Target, a rhodanese-like domain-containing protein from Pseudonocardiaceae: MQVKEIDVDGFASARDGFEVLDVRSPEEFASGHVPGAVNVPLPGLGAVAGRFAGQRVFVICQSGGRSATAARTLTAAGADATSVAGGTAGWLESGRRVDTGL

Starting design, an 80-residue minibinder: SKEEKKRVKKLAKELREMIKKLEELEKKGIYSEEILKKYKEMLEERKKETKKIKPKYHLELDLLIVMVESMIEKYEKKLQ

The two are predicted to dock like this:
């Protein structure tokens, strides 16, 4: 299954109004995450993926690998999922702000 | 219904408190089988209560449950 992908700059421009799912561990999320992202650790994504059916969502992890896996799961469940290439690391490298905590 | 929304708010508060306490335990390095068993039981109880609520009202609870499950799994691995 093909995975839709967007770079960090495109993501920053396109994200308004859509859910941003951060599939990293709670500890990674708490240490710094894209503002407004919701933490859905990858091992548990399957349990909730169907709740995003029919929705446009962005999926982010640390550097891109886990979010591509997550986007496949969400797409199979009926979501319009796009993986953020470069991940939270790329977001930080671009000089953009993060929030901390759970 | 208003009753279900009130139940959702209560359960969400309880799940967030579990997240906060698990985070505190990790920061303090406090790990025990007794604590693990307690949190597994607390989570299972909240999962049962969530199943009594109409699905359209408990997405927030489902997401919180996923987070607690992840934290308990990590806690369990640290014990091993």

The site on the target is a largely nonpolar patch formed by Pro26, Val40, Pro41, Gly44 and Val48, with Glu27 and the terminal Leu102 toward one end and Arg51 at the other. The binder lays helix 3 along this patch, while helix 1 faces target Glu27 and Leu102.

All structures and changes in binding here are computed, not measured. Each variant is made from the incumbent, the best design so far, and compared with it. Residues belong to the binder unless marked as the target's.

## Variant 1

Problem: Would E26L/K56L/V66I help or hurt the predicted interaction?

Solution: Hurt. The swaps remove Glu26's like-charge pairing with target Glu27, replace a lysine that grazes target Arg51, and enlarge Val66 against target Gly44. Isoleucine may crowd the backbone there, but the variant has no reliable modelled placement, so the cause is uncertain.

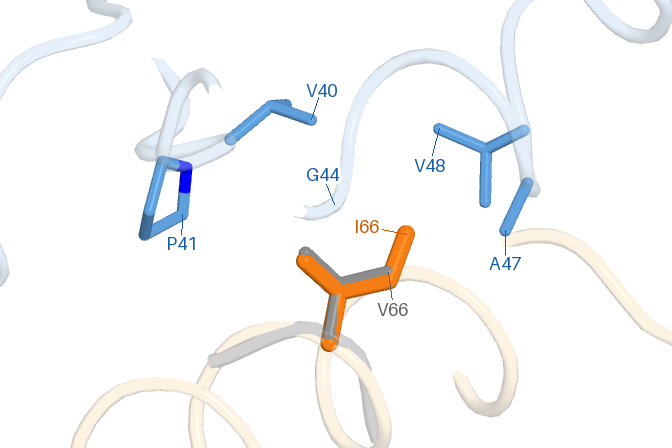
V66I overlaid on the incumbent's pose near target Val40, Gly44 and Val48, with the old side chain gray, the new one orange and target residues blue. Each close-up shows one of several predicted models, with close polar atoms joined by dashes; some don't hold up in repeat predictions, and the text doesn't count them.

## Variant 2

Problem: Is H58K/L59R worth synthesizing if my goal is tighter binding?

Solution: No, it is predicted to bind worse. In the incumbent, Leu59 rests against target Arg51 and His58 brushes it. The variant cannot be placed with confidence, plausibly because two new positive side chains repel that arginine.

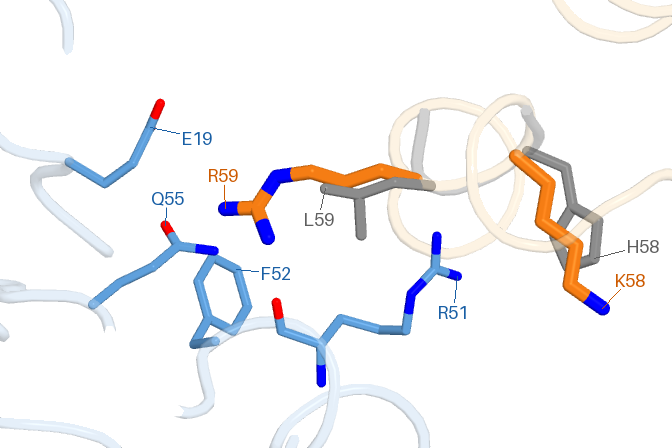
H58K/L59R overlaid on the incumbent's pose, with target Glu19, Arg51, Phe52 and Gln55.

## Variant 3

Problem: What consequence does E26R/S70Y have for computed binding?

Solution: Predicted binding becomes much stronger, and this variant is the new incumbent. Arg26 turns a likely repulsion from target Glu27 into packing and a salt bridge. Tyr70 keeps serine's contacts with target Pro26 and Pro41 and also reaches target Pro43; aromatic faces generally sit well on proline rings.

Elsewhere, Leu63 gains target Phe52 and Met67 gains target Pro41, while Met71 eases off target Pro26 and Lys74 loses its salt bridge to target Glu27. Both swaps look useful, but their shares cannot be separated.

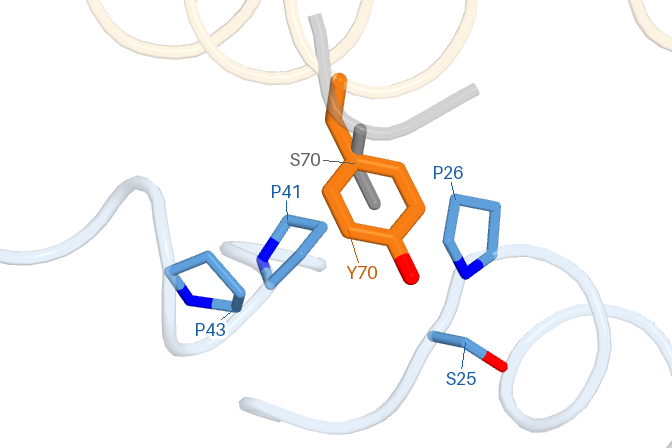
S70Y with target Ser25, Pro26, Pro41 and Pro43.

## Variant 4

Problem: Is I19F/R26I/L64P expected to help or hurt the interaction?

Solution: Hurt, and badly, with no dependable bound structure. Isoleucine cannot keep Arg26's salt bridge to target Glu27, and phenylalanine adds bulk where Ile19 meets target Leu102. Leu64 has no lasting target contact, but a proline there probably disrupts helix 3, which carries most of the interface.

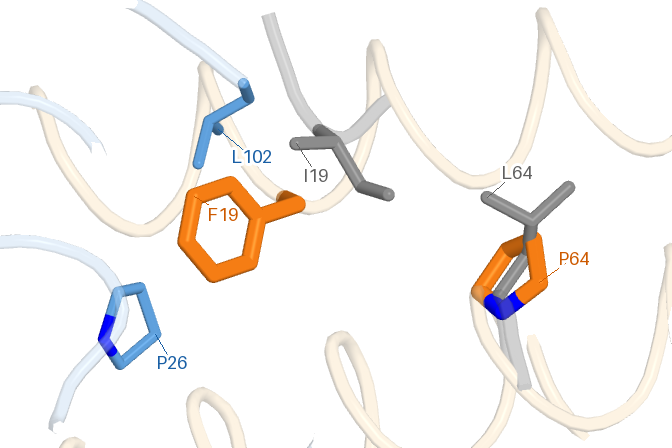
I19F/L64P with target Pro26 and Leu102.

## Variant 5

Problem: For tighter binding, is H58F/L59I worth making?

Solution: No, its computed binding is weaker. Phe58 leans on target Arg51 more than histidine does, and Ile59 keeps leucine's contact with the same residue. These contacts do not explain the loss.

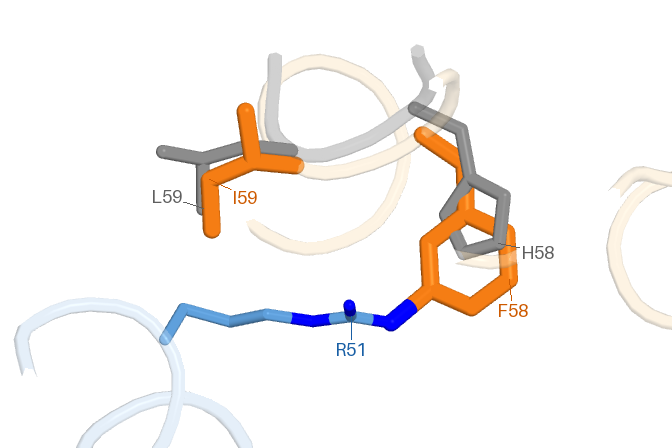
H58F/L59I with target Arg51.

## Variant 6

Problem: What does L59K/Y70S/M71A do to modelled binding?

Solution: It is predicted to become far weaker, and the binder's position is unresolved. Lysine replaces Leu59 with a positive charge beside target Arg51. Serine gives up the ring that spans target Pro26, Pro41 and Pro43, and alanine shortens Met71, which skims target Pro26 and Leu102. Repulsion and lost packing could both contribute.

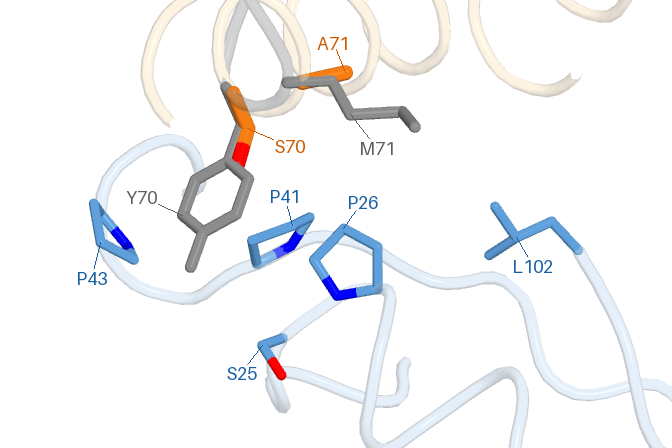
Y70S/M71A overlaid on the incumbent's pose, with target Pro26, Pro41, Pro43 and Leu102.

## Variant 7

Problem: Would I19V/E23V/P55A help or hurt the modelled interaction?

Solution: Help, and all three swaps carry forward. Val19 still touches target Leu102, while position 23 shifts from that leucine to target Glu27. Removing a negative charge so near a glutamate may be part of the benefit.

Lys20 picks up target Leu102, Tyr70 adds target Ser25, and Met71 returns to target Pro26. The gain comes even though Ala55 lacks Pro55's backbone hydrogen bond to target Arg51 and Leu63 leaves target Phe52.

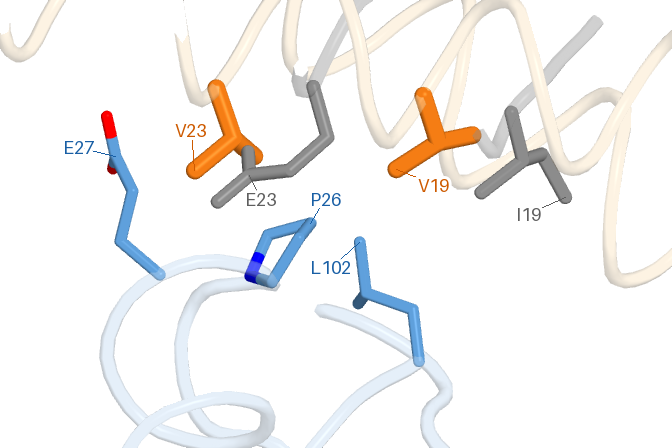
I19V/E23V with target Pro26, Glu27 and Leu102.

## Variant 8

Problem: Should I synthesize V23I/H58S/M67S if I want tighter binding?

Solution: Probably yes; predicted binding improves, and it becomes the incumbent. Where valine meets only target Glu27, Ile23 also reaches target Pro26 and Leu102, suggesting that it fills the space better. Ser58, like histidine, only grazes target Arg51, and Ser67 gives up most of methionine's contact with target Pro26, Asn39 and Pro41.

Ala55 now makes the backbone hydrogen bond to target Arg51, and Leu59 and Leu63 both reach target Phe52. A smaller residue at 67 may let helix 3 settle, though no swap is tested alone.

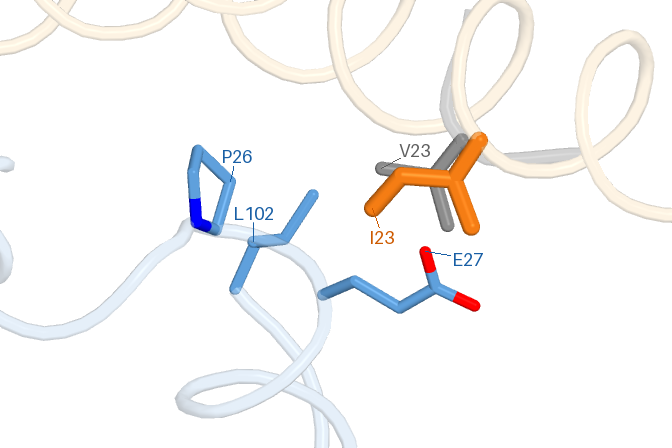
V23I with target Pro26, Glu27 and Leu102.

## Variant 9

Problem: How does K27L/D62L/M71R affect predicted binding?

Solution: It weakens sharply, and no trustworthy complex emerges. Leucine cannot replace Asp62's salt bridge with target Arg51, and arginine brings a charge to where Met71 lies on target Pro26. Either seems a likelier cause than losing Lys27, which hardly reaches target Glu27.

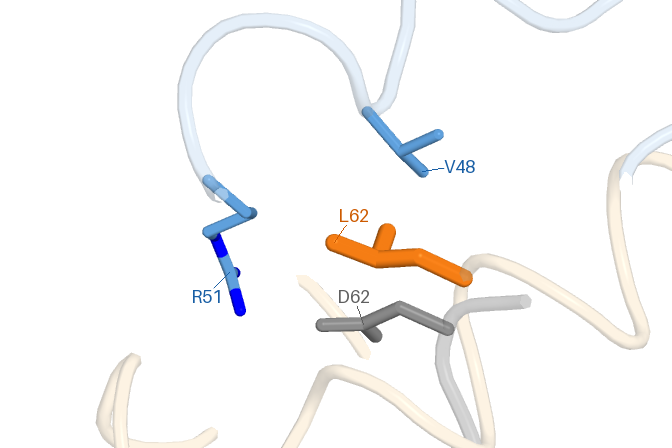
D62L with target Val48 and Arg51.

## Variant 10

Problem: Does R16A/I23Y/V66H help or hurt the computed interaction?

Solution: It hurts greatly. His66 keeps valine's contact with target Gly44, adds target Val40 and Pro41, and hydrogen-bonds to the target backbone at Pro41 and Pro43. Helix 1, however, loses ground: Ala16 no longer holds target Leu102, Tyr23 misses target Pro26, and Val19 leaves both. That lost packing, perhaps with the cost of burying a polar histidine, may outweigh the new bonds.

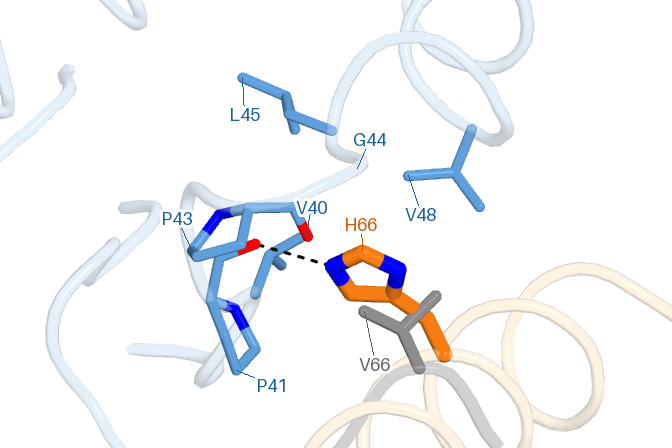
V66H with target Val40, Pro41, Pro43 and Gly44.

## Variant 11

Problem: Is I23V/V66W/M71R worth synthesizing for higher affinity?

Solution: No, it is expected to bind far worse, and its docking is uncertain. Valine trims Ile23, which spans target Pro26, Glu27 and Leu102, and arginine again replaces Met71 at target Pro26. Tryptophan is probably too large for the spot where Val66 meets target Gly44.

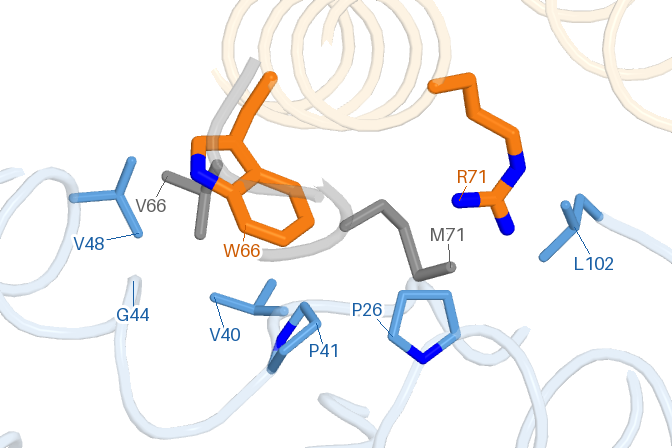
V66W/M71R with target Pro26, Val40, Pro41, Gly44 and Leu102.

## Variant 12

Problem: What consequence is predicted for R16H/I23L/D62R?

Solution: Modelled binding becomes weaker. His16 stays against target Leu102 and adds a hydrogen bond to its backbone, Leu23 keeps isoleucine's partners, and Ser58 gains a hydrogen bond to target Arg51. The likeliest cost is Arg62, which trades a salt bridge with that arginine for like-charge repulsion.

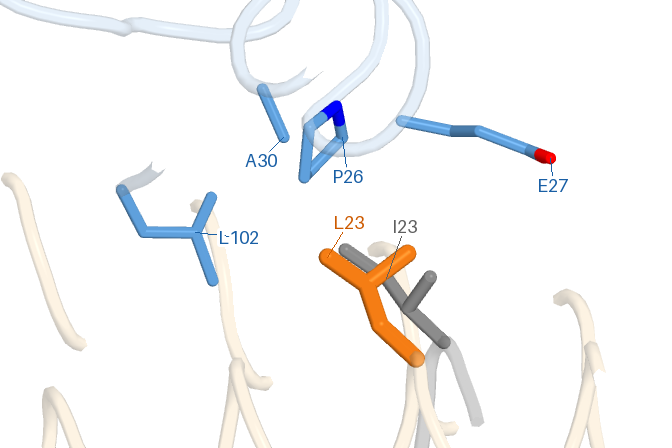
I23L with target Pro26, Glu27, Ala30 and Leu102.

## Variant 13

Problem: Would V19M/K20I/M71Y help or hurt predicted binding?

Solution: Hurt, by a wide margin. Met19 retains target Pro26 and Leu102, and Ile20 retains the latter. Tyr71 stays on target Pro26 and adds packing and hydrogen bonds with target Glu27. Leu63 gains target Val38 and Ser67 gains target Pro41, while Ile23 loses target Pro26. The ring may displace Ile23, but the contacts hardly account for so large a drop.

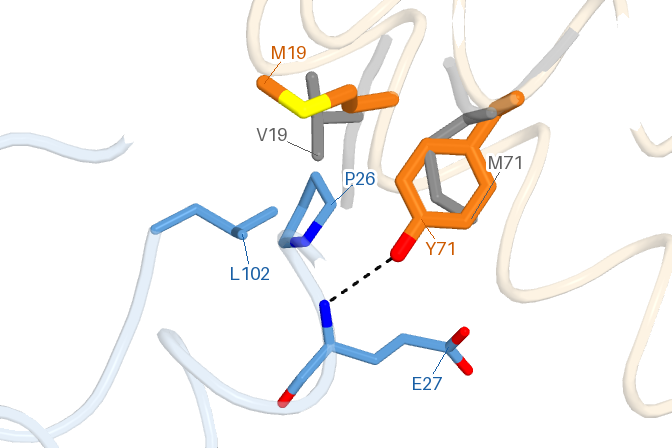
V19M/M71Y with target Pro26, Glu27 and Leu102.

## Variant 14

Problem: If tighter binding is my goal, is V19L/R26K/D62E worth making?

Solution: Probably not; predicted binding is about the same, and the incumbent stays. Leu19 still meets target Pro26 and Leu102, Lys26 pairs with target Glu27, and Glu62 pairs with target Arg51. Added packing by Leu63 on target Val38 and Ser67 on target Pro41 brings no evident net gain. At 26 and 62, charge seems to matter more than length.

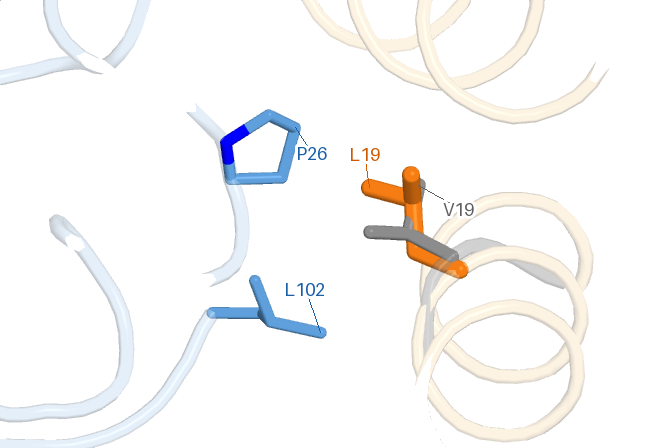
V19L with target Pro26 and Leu102.

## Variant 15

Problem: What happens to computed binding with K38S/S67Y/Y70S?

Solution: It falls steeply, leaving no convincing bound arrangement. Lys38, on helix 2, makes no consistent target contact. The other swaps in effect move the tyrosine one helical turn. This probably uncovers target Ser25 and the neighboring prolines while crowding the gap between Ser67 and target Pro26, Asn39 and Pro41.

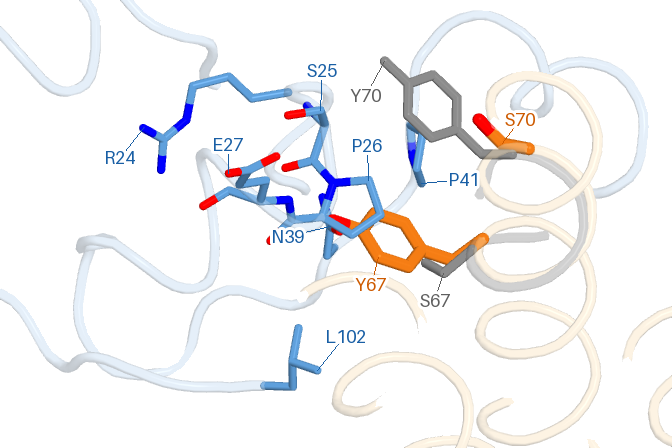
S67Y/Y70S overlaid on the incumbent's pose, with target Ser25, Pro26, Asn39 and Pro41.

## Variant 16

Problem: Is L63W/V66M/S67F predicted to help or hurt the interaction?

Solution: Hurt, severely. In the incumbent, Leu63 nestles among target Val40, Val48 and Phe52, Val66 lies on target Gly44, and Ser67 skims target Pro26, Asn39 and Pro41. Enlarging all three probably holds helix 3 off the surface, though there is no reliable structure to confirm it.

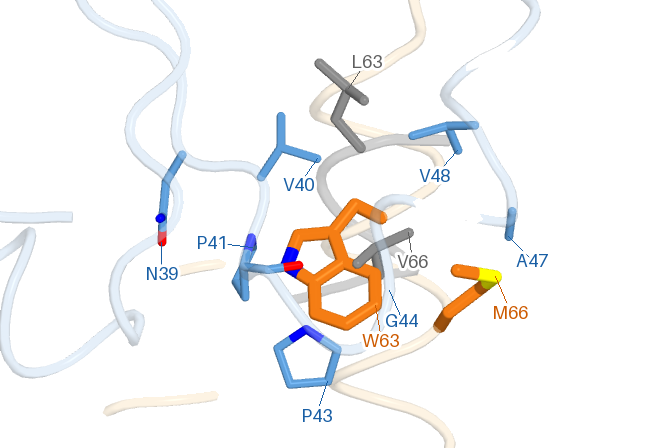
L63W/V66M with target Val40, Pro41, Gly44 and Val48.

## What the target wants

The best design overall is variant 8, predicted to bind far better than the start. It carries I19V/E23I/E26R/P55A/H58S/M67S/S70Y.

Final sequence: SKEEKKRVKKLAKELREMVKKLIELRKKGIYSEEILKKYKEMLEERKKETKKIKAKYSLELDLLIVSVEYMIEKYEKKLQ

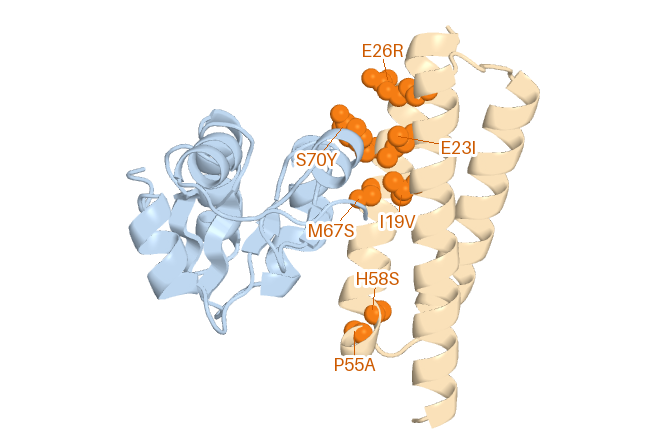
The whole final complex, with the target pale blue, the binder pale orange and side chains that differ from the start as orange spheres.

The predictions favor a closely fitted nonpolar center with a complementary charge at each end. That means arginine or lysine at 26 for target Glu27, and aspartate or glutamate at 62 for target Arg51. Because swaps always come in groups, the preference at any one position is an inference.

On helix 1, they favor modest aliphatic side chains against target Pro26 and Leu102: valine or leucine at 19 and isoleucine at 23, with Arg16 and Lys20 also resting on that target leucine. On helix 3, they favor Tyr70 across the target's prolines, Met71 on target Pro26, Leu59 against target Arg51 and Phe52, and Leu63 among target Val40, Val48 and Phe52. Compact Val66 and Ser67 complete the face.

Variants fare worse in the predictions when they put positive charge at 58, 59 or 62, drop either salt bridge without replacement, remove Tyr70, replace Met71, place a proline in the middle of helix 3, or bring bulky rings to 19, 23, 63, 66 or 67. Extra hydrogen bonds alone are a poor guide, since several variants gain them and are still predicted to bind more weakly.